# A nanobody against a clostridial DUF4325 protein

An arginine marked this site on a DUF4325 domain-containing protein from Clostridium: a long, positively charged side chain in a loop, with leucine and isoleucine nearby. The binder facing it was a nanobody. Nothing was tested at the bench, so all structures and binding effects here are model predictions.

Target sequence: MKIEKINVLCKYSINIEKNKFIIKGDGLFSKEDAEDYIKIFQNAIKTTDVKDLILIIDNGQFRMSFPDTKSFYENVCNAYINAEFKEKYIIMPENDIAKIQIRKNADRIFDYIKVISDINVIE

Starting nanobody: QVKLEESGGGLVQAGGSLRLSCAASGSTSRVLLYGWFRQAPGKEREFVADIIVISGTTYYADSVKGRFTIYRDNYKNTVYLQMNSLKPEDTAVYYCNAYASRGWRDYWGQGTQVTVSS

Folding the sequences together gives this model.
Amino acid sequence: MKIEKINVLCKYSINIEKNKFIIKGDGLFSKEDAEDYIKIFQNAIKTTDVKDLILIIDNGQFRMSFPDTKSFYENVCNAYINAEFKEKYIIMPENDIAKIQIRKNADRIFDYIKVISDINVIE
Amino acid sequence: QVKLEESGGGLVQAGGSLRLSCAASGSTSRVLLYGWFRQAPGKEREFVADIIVISGTTYYADSVKGRFTIYRDNYKNTVYLQMNSLKPEDTAVYYCNAYASRGWRDYWGQGTQVTVSS
Repeated sequence: MKIEKINVLCKYSINIEKNKFIIKGDGLFSKEDAEDYIKIFQNAIKTTDVKDLILIIDNGQFRMSFPDTKSFYENVCNAYINAEFKEKYIIMPENDIAKIQIRKNADRIFDYIKVISDINVIE
Repeated sequence: QVKLEESGGGLVQAGGSLRLSCAASGSTSRVLLYGWFRQAPGKEREFVADIIVISGTTYYADSVKGRFTIYRDNYKNTVYLQMNSLKPEDTAVYYCNAYASRGWRDYWGQGTQVTVSS
């Protein structure tokens, strides 16, 4: 399966390679872009048997244009935590502002999802 | 590749006003967003306001909403932060920020000190 969307200020994809379910979001996400993304993710996990897949959340080049969407981050955290993947990993953004956004609004995700430096750490 | 130069900081009494300016130069055609952050001693840098270049859409931190206004000069690469009804809690170094599509990177100015006395 491969889903790609390219907008003016950002792009995102969902791609299954071998046993990995890879989510990548690059660029500047508006509130609408972020809400569209979560709907696409939730639909993908409904239509895909994910129990034997490893979730990789690649936020390396991710940034949101708005800082104060705690409800969005709660919805995203719940969606990632509740999805029945075999294992779950997150790559933190390189961008300082995006790091702050995640730490402030999604800190509890780190109780459930392990941080890795890049996808090559996982075989 | 984007250079940002803040000015307009200073000492002001509570209830007063200041306007910060940020002059952008270099590869500014790729800038998608300008913003202001601030950092008080011993605290993390926190969001204040930003403006999306293409749409003019603005966002504000709850702590400054209704008191601060971010805007751009349509003819200059200059971003402003109008700060009204200033409080001692607004005391910080204020940083101009630009986010550019080339490399998906934030750029920062050197900061300008704002001190609000009681």

Numbering runs sequentially along each chain, without an antibody scheme. At the outset, the binder's CDR3 surrounded that arginine, R63, with Y99 lying against it, N97 making a hydrogen bond and D106 a salt bridge. CDR1 met target L9 and L28, CDR2 met the loop at S65 and F66, and framework aromatics covered target P67 and I97. Each candidate was built from the running best and compared with it. Changes always refer to the binder.

## CDR3 beside R63

The candidate carrying Y99S was predicted to underperform the running best, our starting design. The tyrosine ring in CDR3 had rested against target L28 and R63, whereas with serine the model could not place the binder reliably. A side chain that short probably left both uncovered.

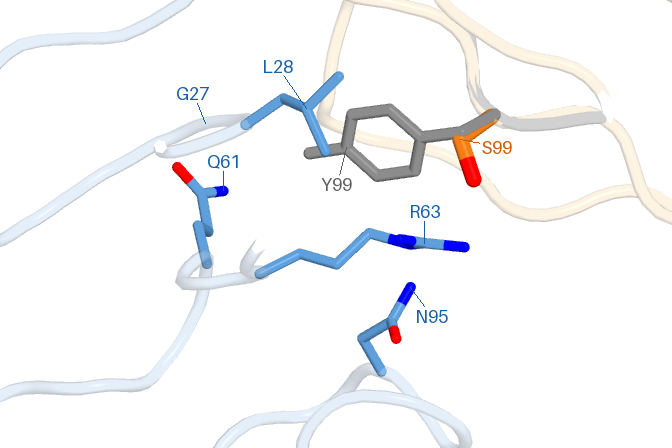
Y99S overlaid on the earlier pose near target L28 and R63, with the old side chain gray, the new one orange and target residues blue. The close-ups each come from a single predicted structure, whose polar contacts are dashed; the text goes by what most predictions agree on, which may be fewer bonds.

With Y99K, the complex was expected to be less stable. Again, no dependable pose emerged. Lysine has length but no flat face, and it would bring a positive charge close to target R63, so it was plausibly a poor substitute for the ring.

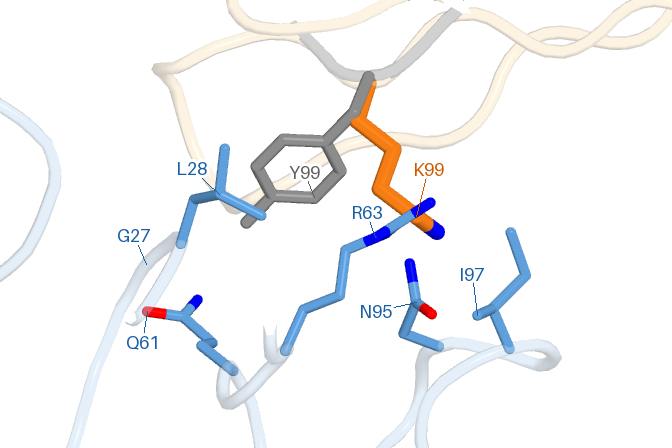
Y99K overlaid on the earlier pose, with target L28, R63 and N95.

## The CDR loops around L28 and S65

Once L33D + I52Y was in the sequence, predicted affinity fell. L33 in CDR1 had nestled against target L28 and S65, while I52 in CDR2 had grazed those residues and L9. The new arrangement was uncertain. A charge in a greasy spot or an oversized ring could each explain the loss.

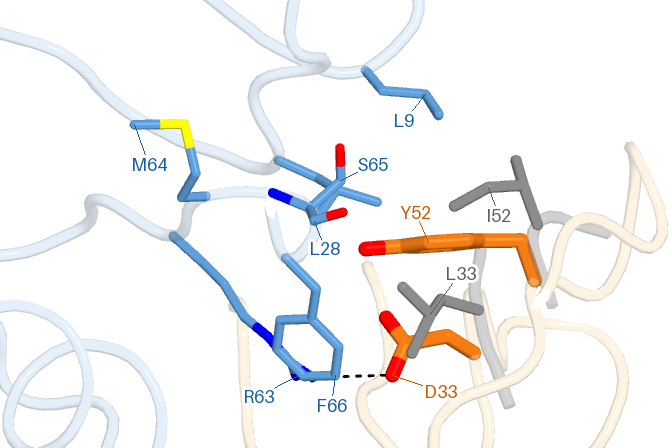
L33D + I52Y near target L9, L28 and S65.

R30S + W104A appeared inconsequential for predicted binding and was not kept. Position 30 in CDR1 had no lasting target contact either way. In CDR3, W104 had lain against target G27 and Q61; the alanine instead made a backbone hydrogen bond to N95. Binder L32 lost touch with target L28, while binder D62 was no longer near the like charge of target D68, so gains and losses may have cancelled.

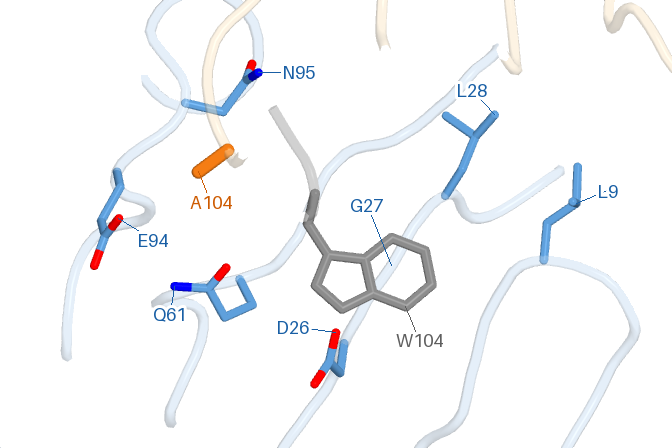
W104A with target G27, Q61 and N95.

The candidate with S55N roughly matched the running best in modelled binding. Neither serine nor asparagine at this CDR2 position engaged the target consistently, which fit a mild polar swap. The starting design stayed in place.

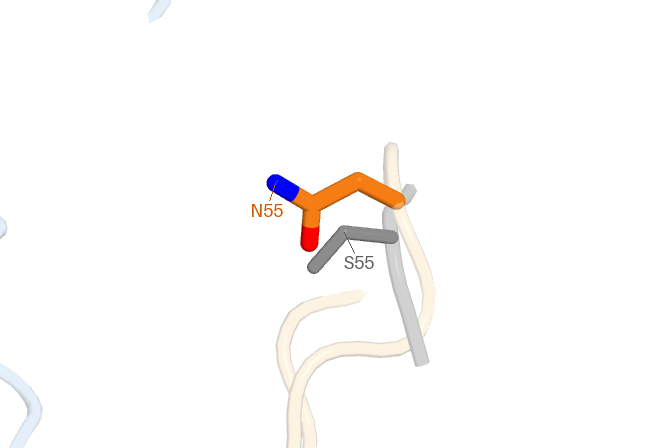
S55N, with no target residue close enough to draw.

With D50G + Y99F, the complex was computed to be about as stable as before, and the pair was set aside. Glycine removed a faint contact between CDR2 and target S65. Phenylalanine covered target L28 and R63 as tyrosine had, suggesting that the ring mattered more than its hydroxyl.

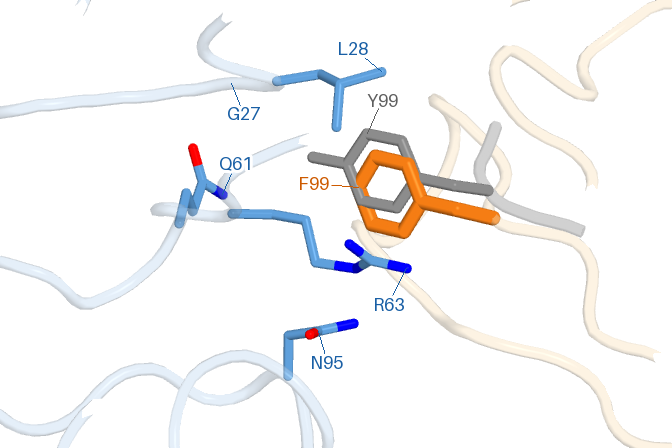
Y99F beside target L28 and R63.

After L32W + D106E, predicted affinity was lower. L32 in CDR1 had sat against target L9 and L28. D106 in CDR3 had paired with R63, hydrogen-bonded to N95 and touched target I97. The model found no convincing placement for this candidate. Tryptophan may have crowded the leucines, or the longer acid may have overshot its partners.

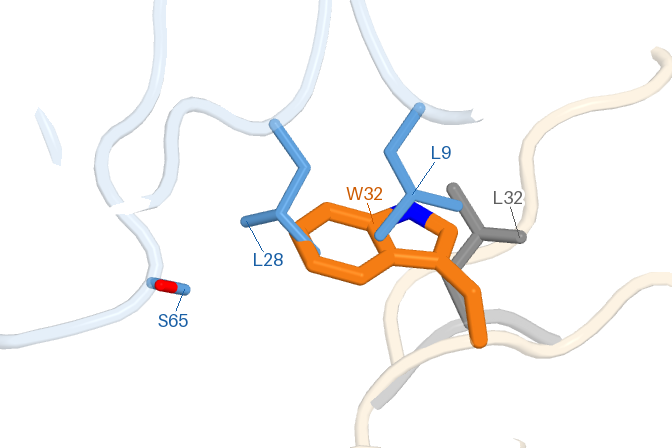
L32W overlaid on the earlier pose, with target L9, L28 and S65.

L33V + N97Q appeared detrimental to predicted binding. Valine shortened the side chain that had reached target L28 and S65, and glutamine lengthened the one that had hydrogen-bonded to R63. Both kept their chemistry, so reach may have mattered, but with the pose unresolved neither could be singled out.

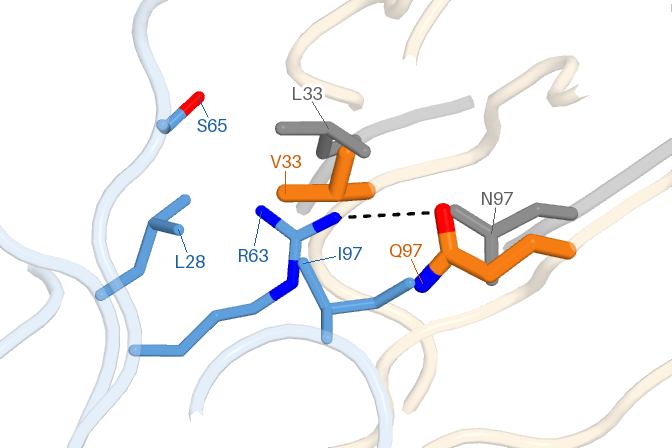
L33V + N97Q near target L28, R63, S65 and I97.

## CDR3 between L28 and I97

The candidate carrying S55N + Y99F was predicted to outperform the running best, and replaced it. N55 stayed clear of the target, F99 kept the ring against target L28 and R63, and the close approach of binder D62 to target D68 disappeared. Because S55N alone had been neutral, phenylalanine probably contributed, perhaps as a less polar neighbour for leucine. Yet it had brought no gain alongside D50G, so context seemed to matter.

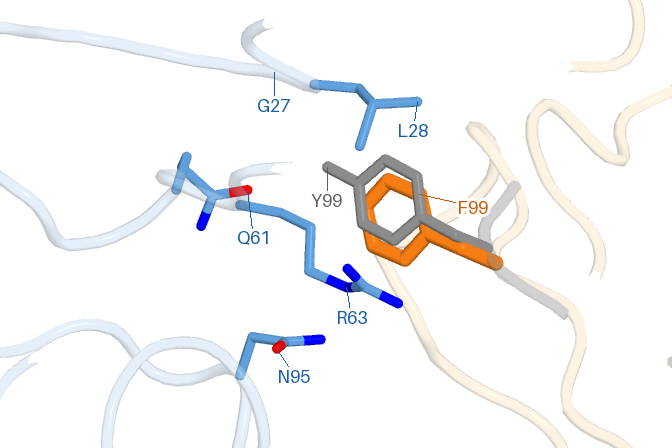
Y99F with target G27, L28 and R63.

With F99Y + D106Y, the complex was expected to be far less stable, and its geometry was left in doubt. F99 had covered target L28 and R63, but so had tyrosine in the starting design. That made D106Y the likelier culprit: a bulky neutral ring could not replace the salt bridge to R63.

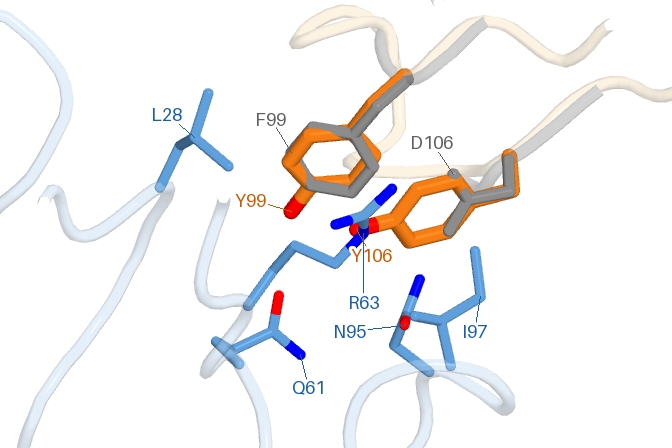
F99Y + D106Y overlaid on the earlier pose, with target L28, R63, N95 and I97.

Once I52V + F99W was introduced, predicted affinity dropped sharply, with no trustworthy pose. I52 had only brushed target L9 and S65, whereas F99 had been seated against L28 and R63. Tryptophan may have been too large for that seat, although the shorter valine could have contributed.

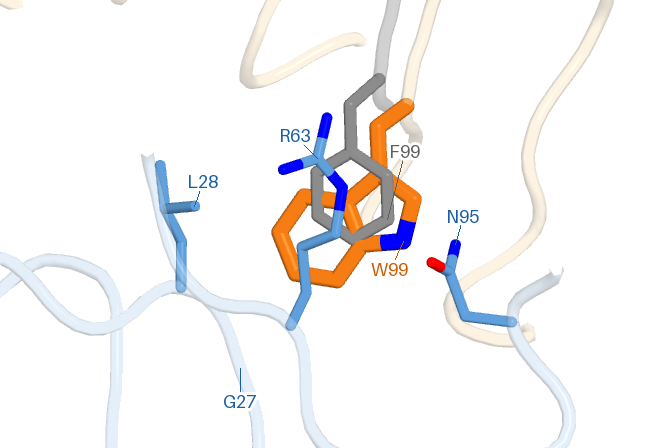
F99W beside target L28, R63 and N95.

N97T appeared beneficial to predicted binding and joined the running best. By then, the CDR3 asparagine made only glancing contact with target R63 and I97. Threonine settled against that isoleucine, plausibly helped by its methyl group. Binder F99 also reached target N95, D106 traded its hydrogen bond to N95 for one to the backbone of target I97, and W108 gained one to target D96. Binder I54 let go of target V8.

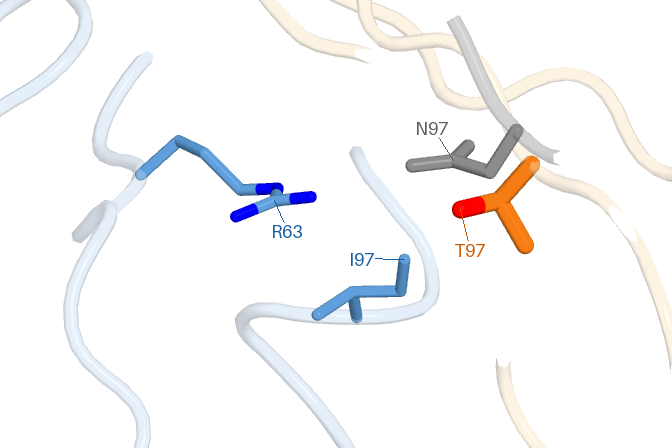
N97T with target R63 and I97.

## The CDR2 and CDR1 flanks

The candidate with Y59L underperformed the running best in modelled binding. This CDR2 tyrosine had spanned target S65, F66 and P67. Leucine kept the latter two but lost S65, suggesting that a broad ring covered this loop better than a branched chain.

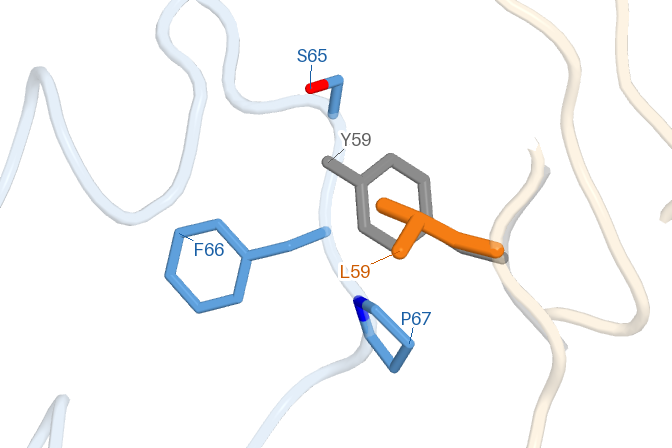
Y59L against target S65, F66 and P67.

With Y59V + F99S, the complex was computed to be much less stable. Two rings went at once, one from target S65, F66 and P67, the other from L28, R63 and N95. The binder could no longer be placed with any assurance. Shrinking either position had already been unfavorable, so both probably played a part.

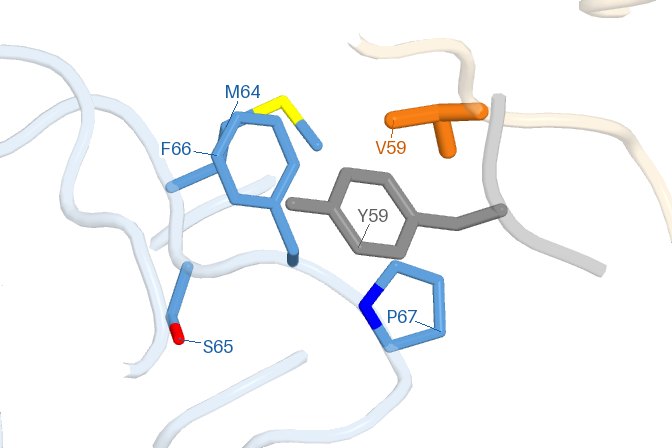
Y59V near target M64, S65, F66 and P67.

After L32S, predicted affinity was lower. The CDR1 leucine had fitted against target L9 and L28, which serine merely skimmed. Binder F99 also lost target N95. A new hydrogen bond from binder W104 to the backbone of target Q61 apparently did not make up for the missing hydrophobic surface.

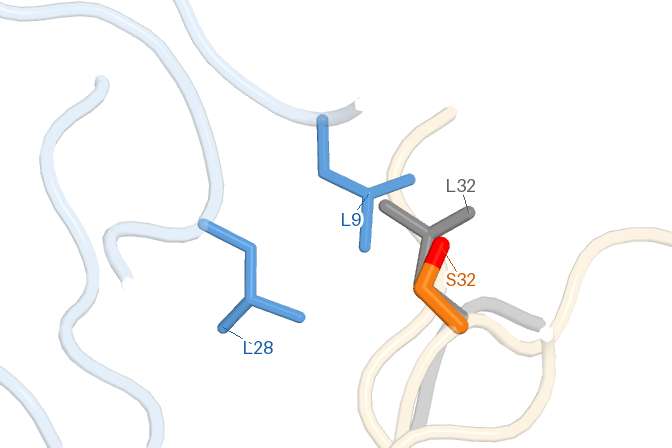
L32S beside target L9 and L28.

Y59G + F99S appeared severely detrimental to predicted binding, and the model settled on no clear pose. Glycine left no side chain for target S65, F66 and P67, while serine again removed the ring from L28, R63 and N95. The individual costs could not be separated.

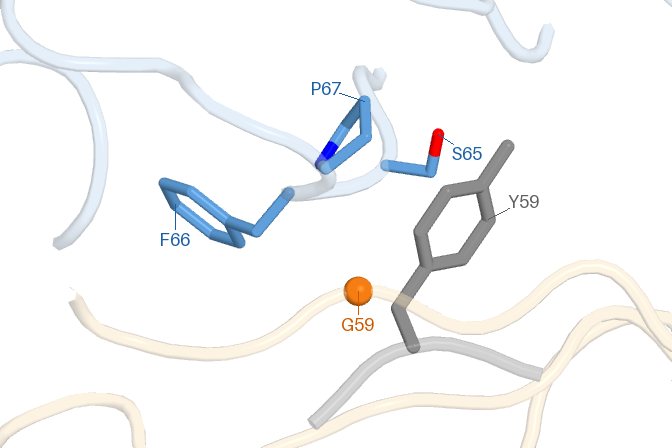
Y59G with target S65, F66 and P67.

The candidate carrying L32G was predicted to fall far short of the running best. Where leucine had met target L9 and L28, only a trace of contact with L28 remained. Binder F99 lost target N95, and D106 lost its hydrogen bond to the backbone of target I97. Glycine, with less surface than serine, may also have loosened CDR1.

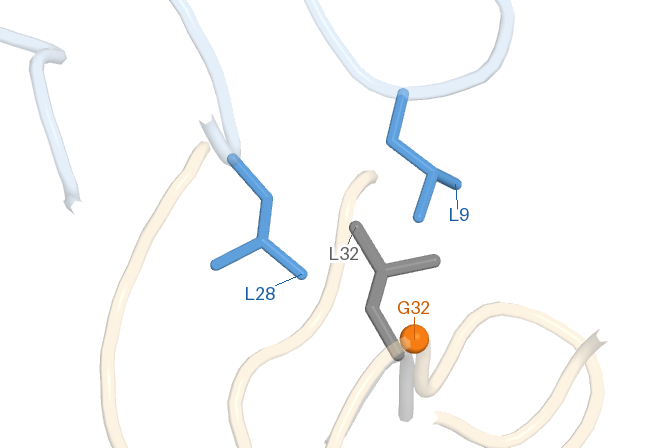
L32G near target L9 and L28.

With R30S + D50G, the complex was expected to be more stable, and this became the running best. Position 30 remained out of steady contact, and glycine gave up the aspartate's light touch on target S65. The pose shifted, however. Binder L33 met target F66, framework F37 met M64, and framework E44 met I100, while binder L32 left L28, and L33 and I52 left S65. Removing the aspartate may have allowed this resettling, but each change had earlier appeared in a neutral pair, and neither was tested alone.

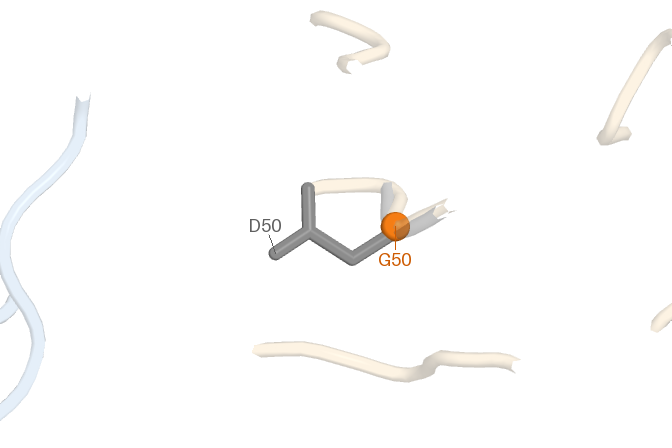
D50G with the old binder overlaid on the new pose and no target residue close enough to draw.

## The whole interface

That candidate was the best overall, carrying R30S + D50G + S55N + N97T + Y99F. It was predicted to bind far better than the start, although its modelled interface was only moderately certain.

Final nanobody: QVKLEESGGGLVQAGGSLRLSCAASGSTSSVLLYGWFRQAPGKEREFVAGIIVINGTTYYADSVKGRFTIYRDNYKNTVYLQMNSLKPEDTAVYYCTAFASRGWRDYWGQGTQVTVSS

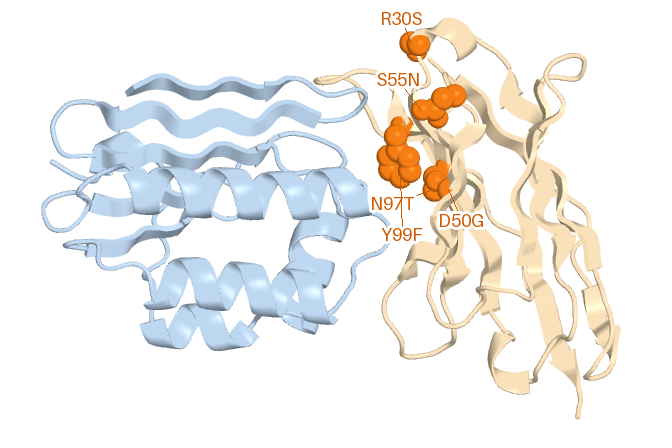
The final complex, with the target pale blue, the binder pale orange and side chains differing from the start as orange spheres.

So what did the predictions favor? At target R63, they favored binder D106, which ended with a salt bridge there and a hydrogen bond to N95, supported by a backbone hydrogen bond from binder A100 to R63. Position 99 suited a single aromatic ring, with phenylalanine finally lying against target L28 and M64. At binder position 97, threonine was preferred to asparagine, though its contact with target I97 was not evident in the final pose.

On the flanks, the predictions favored leucine at 32 against target L9 and tyrosine at 59, which finally covered target S30, F66 and P67 and hydrogen-bonded to E32. Binder L33 and I52 supplied hydrophobic surface for target F66. The framework contributed too, with F47 against target F66 and P67, F37 and W108 against target I97, and E44 pairing with target R103.

The predictions disfavored small side chains at 32, 59 and 99, and lysine beside R63. On the weaker evidence of paired changes, they also argued against tryptophan at 32 or 99 and against replacing L33 or D106. The favored binder offered one well-placed aspartate to the arginine, with closely fitting hydrophobic side chains around it.